Researcher: The target is a universal stress protein from Opitutaceae.

Target sequence: MKTILTPVDFSAISKAVVKSAAELARSLNARLILMHVVQPPVITSEYGAVMANIQEIVALSEKTAARHLELMVHKLQAAGLETSSVLLTGSPTLQIVDQAKKLDASFVVLGSHGHSALYDLLAGSTASGVLKKSPCPVVVIPPATTKKKRR

Starting binder sequence: MSDFDFAEEIVETVKKKFKEKFDPESDKLFKFRYYKGGKVIAEAVFKAAGEDEPYLIVNFGDFYVVIRVKPN

Modelled complex:
Amino acid sequence: MKTILTPVDFSAISKAVVKSAAELARSLNARLILMHVVQPPVITSEYGAVMANIQEIVALSEKTAARHLELMVHKLQAAGLETSSVLLTGSPTLQIVDQAKKLDASFVVLGSHGHSALYDLLAGSTASGVLKKSPCPVVVIPPATTKKKRR
Amino acid sequence: MSDFDFAEEIVETVKKKFKEKFDPESDKLFKFRYYKGGKVIAEAVFKAAGEDEPYLIVNFGDFYVVIRVKPN
């Protein structure tokens, strides 16, 4: 069974990306795996005093993300998709590439804040790190516009 | 119906054509169009030769598929 891997950040843009990933999964009779990566806060030092609340912040973020993932998975399962989720902590780019390898993903589906120019999409977004290192093709969903795409 | 229905097939075709036509000594840009019922449903563009890891970009209009391919 083929696997579609879709990173999510729970934004409105991310919801549109998941809708497209679900359409792709249906077309391929593939399972859809949602993933979220919790990023720890940036710290200046690893001294214990500076880290006093970081673990608690990360744990709360993980609990919140797990709940959001569960709700999204339940909605997609109710719509008839074979869906599950993975919750990770760390660098989004590295975790997405690693999961795509581990799961033998057929596609990774990403959103972009990009524009009409494909060059700009590749040249400086968070997505560009995944595009450079992905072991499989990457589907990029541009932002919705008030106009229809080219016919 | 949806362009997603053809995405995997078109991606595999583009990868095969890239391997057949890629010339590391050429700087030509190759373009391919894919038709369904007389309509263009996807356009593929090969990134220029001479890159370490070239990109194949398949434009479906409402989404793009980006593929890293090694020439060998």

All structures and outcomes here are computed predictions, not laboratory measurements.

The first round changes the binder's Glu8 to Arg and Arg68 to Gly. What happens?

Modeller: The modelled interaction gets much weaker, and the binder can no longer be placed reliably. Glu8, in its first helix, formed a salt bridge with the target's Lys2 and touched Phe107. Arg68, in a loop, hydrogen-bonded to the backbone of the target's Lys132. Arginine may repel Lys2, and glycine has no side chain to offer, but their effects can't be separated.

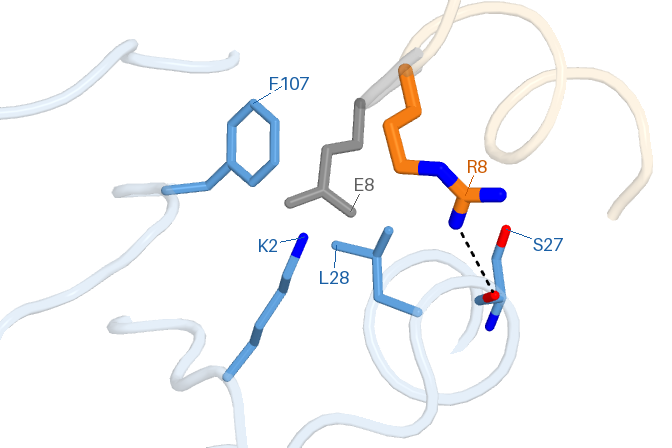
Glu8 to Arg beside the target's Lys2 and Phe107, with the old side chain gray, the new one orange and target residues blue. Throughout, dashed lines are the polar contacts of just the one model drawn; some don't hold up in repeat predictions, and the text doesn't count them.

Researcher: What about Glu8 to Val alone?

Modeller: That is predicted to diminish binding, again leaving the placement uncertain. Valine cannot pair with the target's Lys2, which suggests that the negative charge matters here.

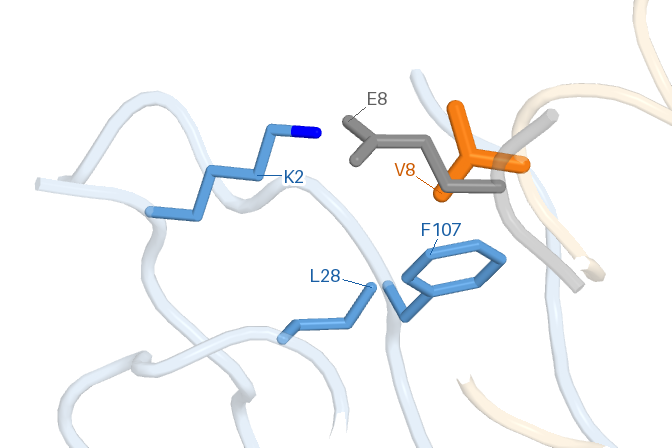
Glu8 to Val, with the target's Lys2, Leu28 and Phe107.

Researcher: Next come Phe63 to Tyr and Tyr64 to Phe.

Modeller: The pair is computed to be strongly unfavorable, with no dependable bound structure. Phe63, in a loop, rested against the target's Val139. Tyr64, in the fourth strand, touched Pro142 and bonded backbone to backbone with Val140. Phenylalanine could still make that bond, so a hydroxyl beside nonpolar Val139 is a possible cause, though an untested one.

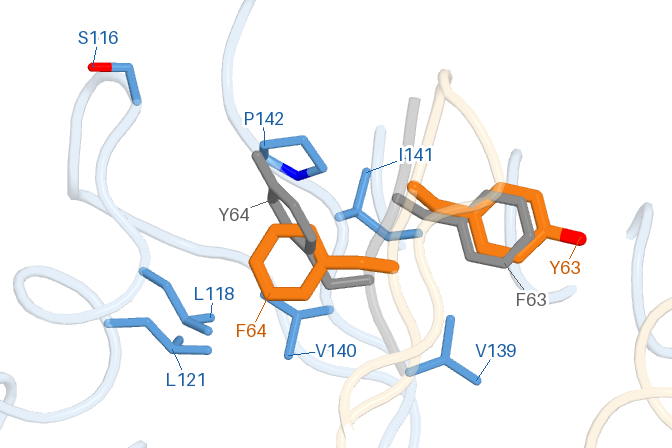
Phe63 to Tyr and Tyr64 to Phe, near the target's Val139, Val140 and Pro142.

Researcher: And Phe4 to Leu with Tyr55 to Leu?

Modeller: Expect a weaker binder. Phe4, in the opening loop, spanned Ser20, Glu23 and Leu24 on a target helix, whereas leucine reaches only Leu24. Position 55, in the third strand, touches the target lightly either way, and Glu8 loses its packing against Lys2 and Phe107. Reduced coverage of the helix may contribute, but either edit could be responsible.

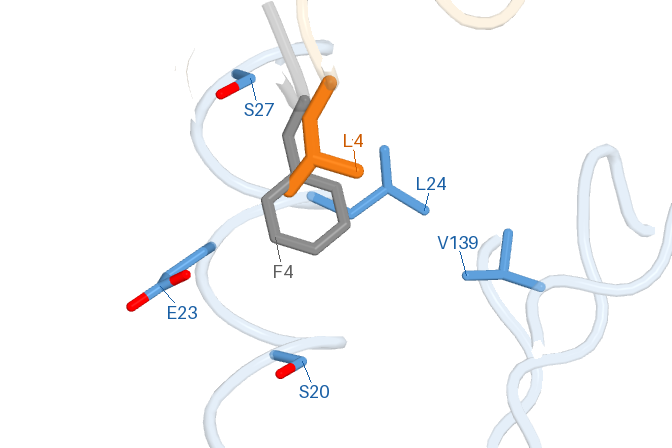
Phe4 to Leu, facing the target's Ser20, Glu23 and Leu24.

Researcher: How does Phe63 to Trp fare?

Modeller: The modelled interaction weakens. Tryptophan still meets the target's Val139, and the binder's Tyr64 adds packing against Val140, so the contacts don't explain the loss. The larger ring may fit this loop less well.

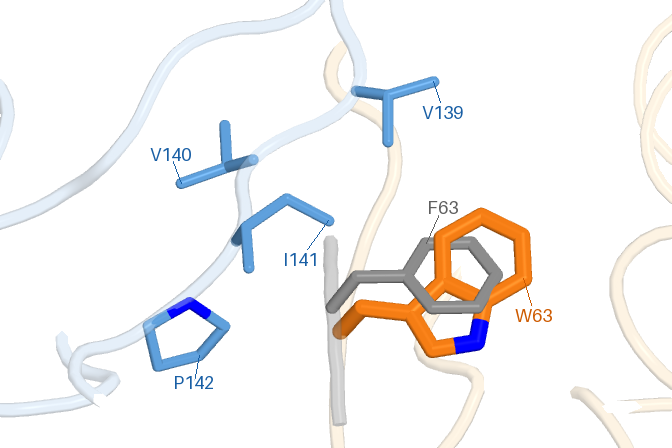
Phe63 to Trp, alongside the target's Val139 to Pro142.

Researcher: What does Arg68 to Gln do?

Modeller: It is predicted to boost binding, and this becomes the working design. The hydrogen bond moves from the backbone of the target's Lys132 to that of Leu131, and glutamine lies against Ser134, although Glu8 loses touch with Phe107. Removing a positive charge beside Lys132 plausibly helps.

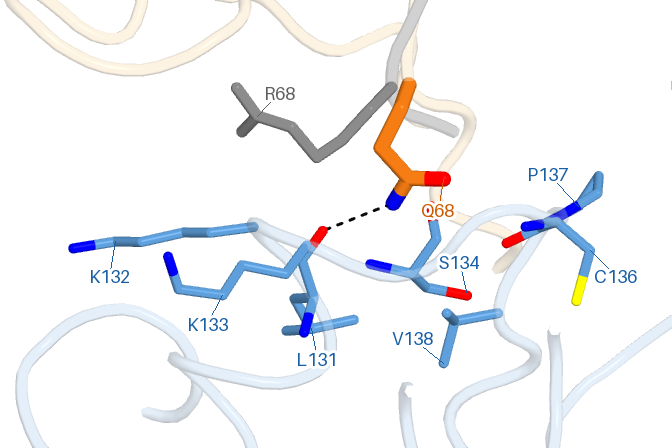
Arg68 to Gln, with the target's Leu131, Lys132 and Ser134.

Researcher: From there, Gln68 to Pro?

Modeller: Predicted binding is about the same, so glutamine stays. Proline gives up the hydrogen bond and sits against the target's Cys136, while the binder's Tyr64 gains a bond to the backbone of Ser116. These changes may offset each other.

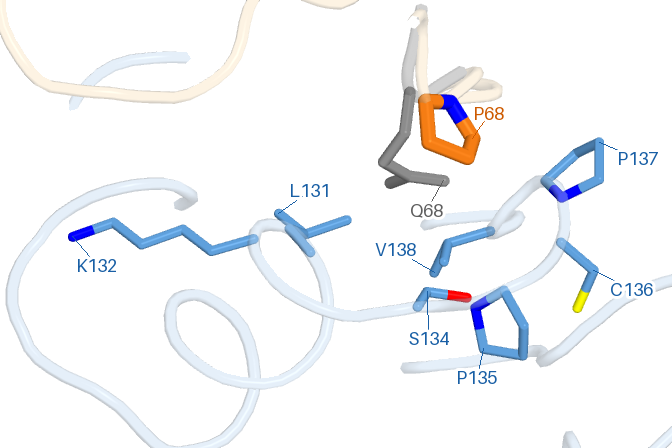
Gln68 to Pro, near the target's Leu131, Ser134 and Cys136.

Researcher: The next round is Val65 to Gln.

Modeller: The modelled interaction becomes far weaker, and the binder's position is uncertain. Val65, in the fourth strand, only grazed the target's Phe107, Pro137, Val138 and Val139. A polar amide probably suits that nonpolar patch poorly, and valine also favors the strand shape.

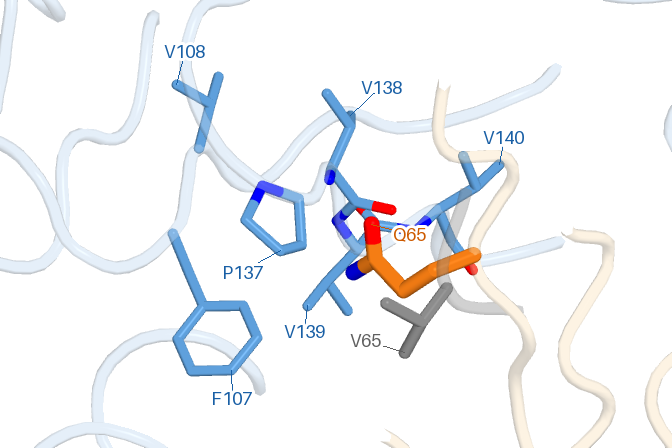
Val65 to Gln, laid onto the earlier design's pose, near the target's Phe107, Pro137 and Val139.

Researcher: What about Asp3 to Lys together with Ala49 to Ile?

Modeller: This is expected to be a stronger binder, and both edits enter the working design. Neither loop position had a consistent contact before. Now Ile49 nestles against the target's Leu122, and Lys3 brushes Ser20 and Glu23. Added hydrophobic contact and a positive charge near glutamate could each help.

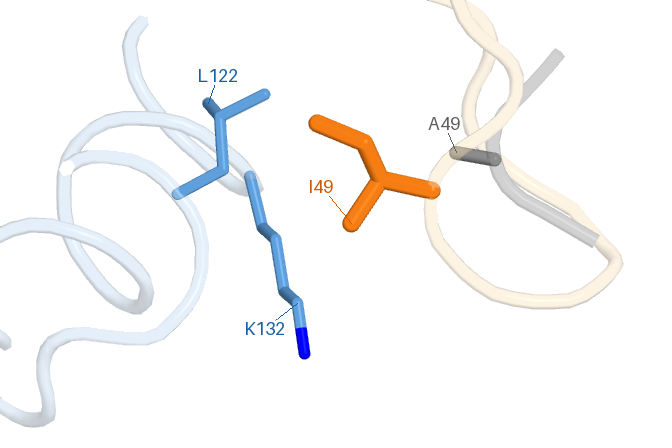
Ala49 to Ile, with the target's Leu122 and Lys132.

Researcher: And Phe63 to Gln?

Modeller: Predicted binding drops sharply. In the working design, Phe63 only skims the target's Val139 to Pro142. Glutamine hydrogen-bonds to Ser20 and touches Ile141, and the binder's Phe4 and Val11 gain contacts too, so the contacts don't account for the result. Perhaps the phenyl ring supports the binder's own shape.

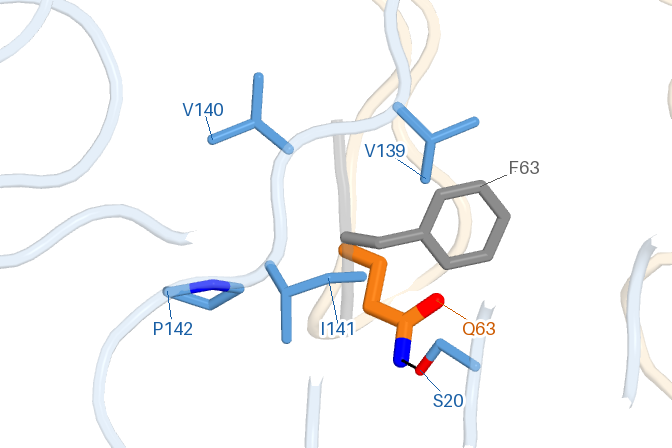
Phe63 to Gln, with the target's Ser20, Val139 and Ile141.

Researcher: Suppose we combine Ile57 to Tyr and Phe63 to Met.

Modeller: The combination is computed to be highly unfavorable, and no trustworthy complex emerges. Ile57, in the third strand, lay against the target's Leu118. Tyrosine might crowd that spot, or flexible methionine might be a poor substitute for the ring at 63.

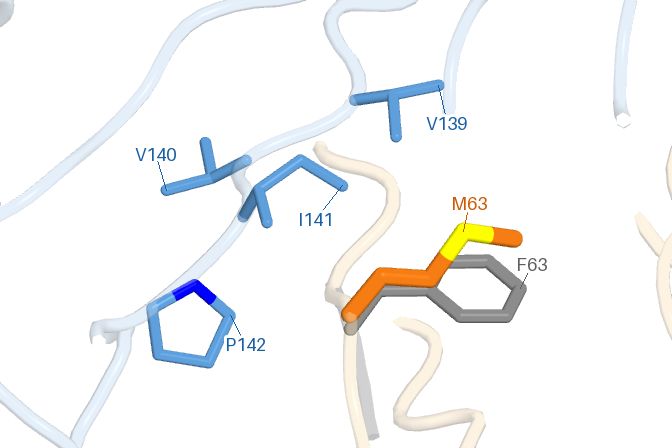
Phe63 to Met, beside the target's Val139 to Pro142.

Researcher: What about Gly61 to Pro with Phe63 to Leu?

Modeller: A much weaker binder is expected. Loop position 61 stays clear of the target, while Leu63 meets Val139 and Ile141. Elsewhere, the binder's Ile49 and Tyr55 leave Leu122 and Leu131, respectively, for Leu121. Proline may strain the loop, but replacing Phe63 could also be the cause.

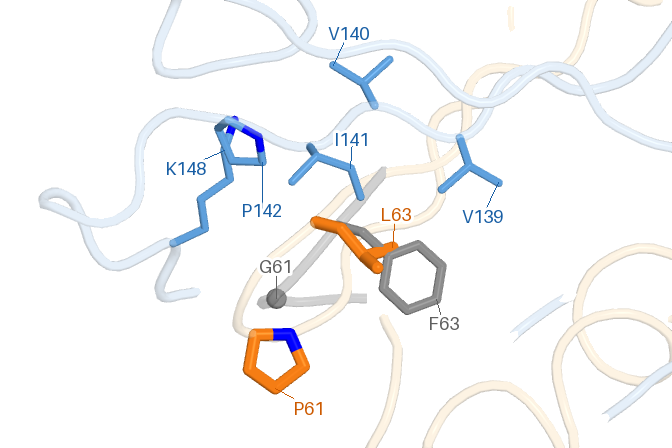
Gly61 to Pro and Phe63 to Leu, near the target's Val139, Ile141 and Lys148.

Researcher: Now Tyr64 to Leu.

Modeller: The modelled interaction is essentially unchanged, and tyrosine stays. Leucine keeps the backbone bond to the target's Val140 and adds contact with Leu118. The strand pairing seems to matter more than an aromatic side chain.

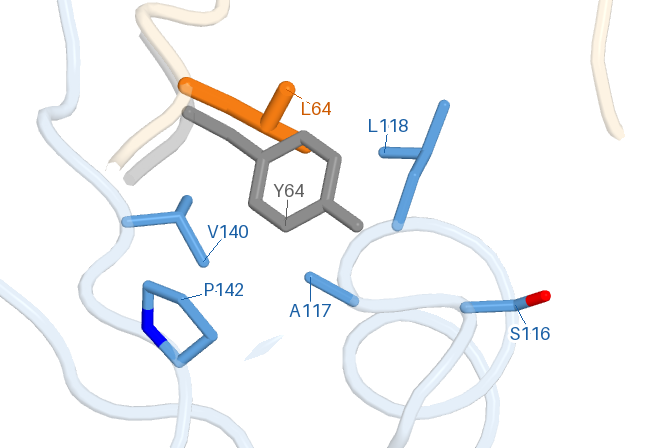
Tyr64 to Leu, with the target's Leu118 and Val140.

Researcher: And Val66 to Leu, along the same strand?

Modeller: That is computed to be about neutral, so valine remains. Both residues touch the target's Leu131 and pair with the backbone of Val138. Leucine also reaches Val140, without evident benefit.

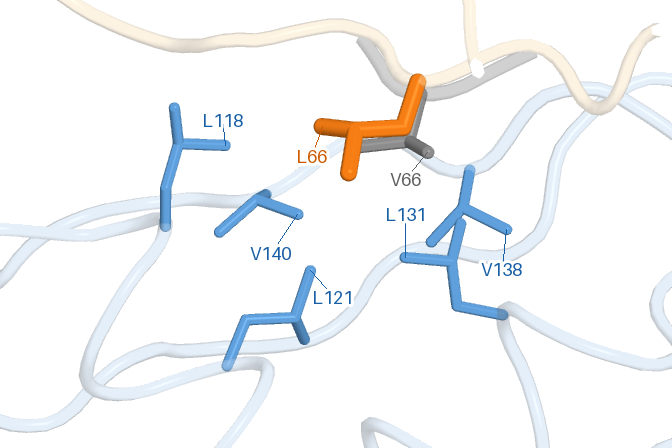
Val66 to Leu, among the target's Leu131, Val138 and Val140.

Researcher: What happens with Asn59 to Asp plus Gln68 to Pro?

Modeller: The modelled interaction gets stronger, and both are carried forward. Gln68, by now bonded to the backbone of the target's Lys132, gives way to a proline against Cys136 and Pro137. The binder's Val11 picks up Pro137 as Ile67 loses it, and Val65 settles onto Val139. Position 59, in the third strand, has no lasting target contact either way. Proline alone was neutral in an earlier design, so the gain can't be assigned to it.

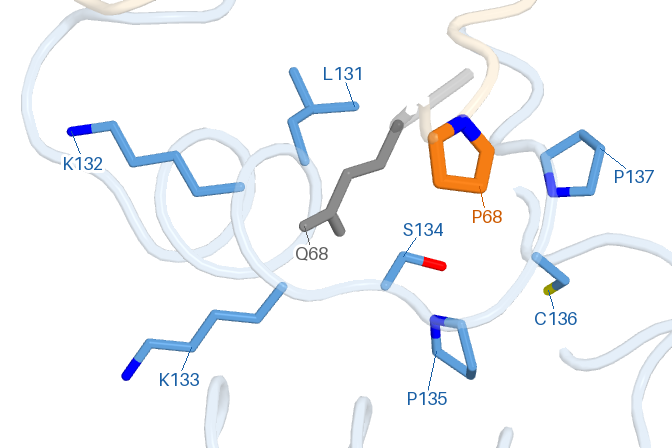
Gln68 to Pro, with the target's Lys132, Cys136 and Pro137.

Researcher: Then Asp5 to Lys and Val11 to Ile, both in the first helix?

Modeller: They are predicted to diminish binding greatly. Position 5 remains in faint contact with the target's Ser27, while position 11 moves from Pro137 to Phe107. The binder's Asp52 loses its salt bridge to Lys132, Tyr55 loses that lysine too, and Phe4 leaves Ile141. This suggests that the binder shifts, through either edit or both.

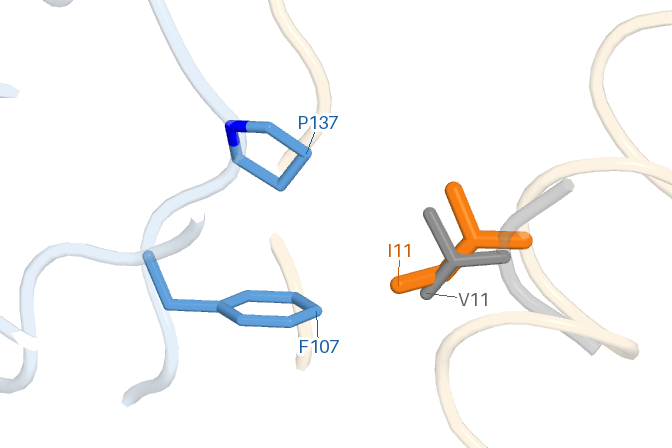
Val11 to Ile, with the target's Phe107 and Pro137.

Researcher: And Asp52 to Met with Pro68 to Lys?

Modeller: The outcome is computed to be very unfavorable. Methionine forfeits the loop's salt bridge to the target's Lys132 and merely brushes Leu122. Lys68 bonds to the Lys132 backbone but gives up Cys136 and Pro137, and the Val11 and Val65 contacts go too. Removing an acid and adding a base near Lys132 probably both work against the fit.

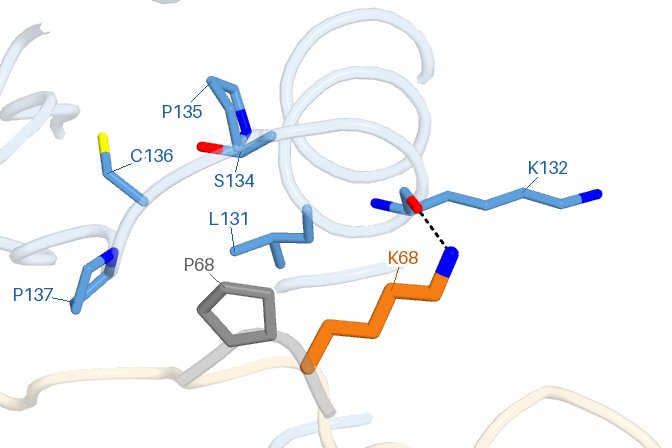
Pro68 to Lys, near the target's Lys132, Cys136 and Pro137.

Researcher: Which design comes out best overall?

Modeller: The one carrying Asp3 to Lys, Ala49 to Ile, Asn59 to Asp and Arg68 to Pro. It is expected to be a much stronger binder than the start, and its interface is modelled with confidence.

Final sequence: MSKFDFAEEIVETVKKKFKEKFDPESDKLFKFRYYKGGKVIAEAVFKAIGEDEPYLIVDFGDFYVVIPVKPN

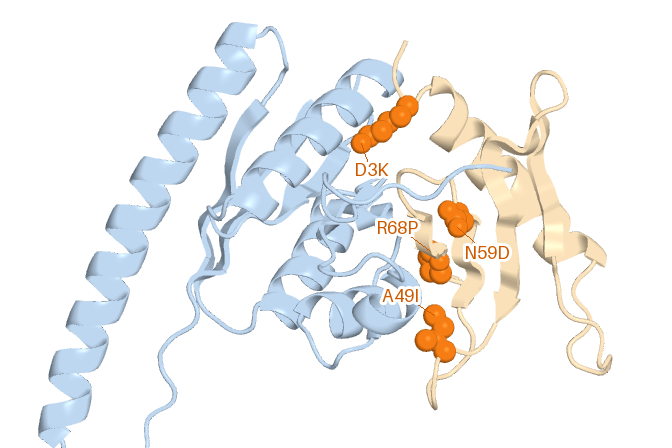
The final complex, with the target pale blue, the binder pale orange and side chains that differ from the start as orange spheres.

Researcher: So what does this target want from a binder?

Modeller: The predictions favor a strand whose positions 64 and 66 pair with the backbone of the target's Val140 and Val138. Leucine is tolerated at either, with nonpolar valine between them. The binder's Ile49, Tyr55 and Ile57 cover the hydrophobic patch around Leu118, Leu122 and Leu131, while Phe4 lies along the helix at Ser20 to Leu24, with Lys3 bonded to Ser20. Val11 and Pro68 meet Pro137, and acids at 8 and 52 pair with the target's Lys2 and Lys132.

The predictions also favor phenylalanine at 63, despite its light contact, and uncharged glutamine or proline at 68. They argue against removing those acids, placing positive charges near the target's lysines, or putting a polar side chain at 65.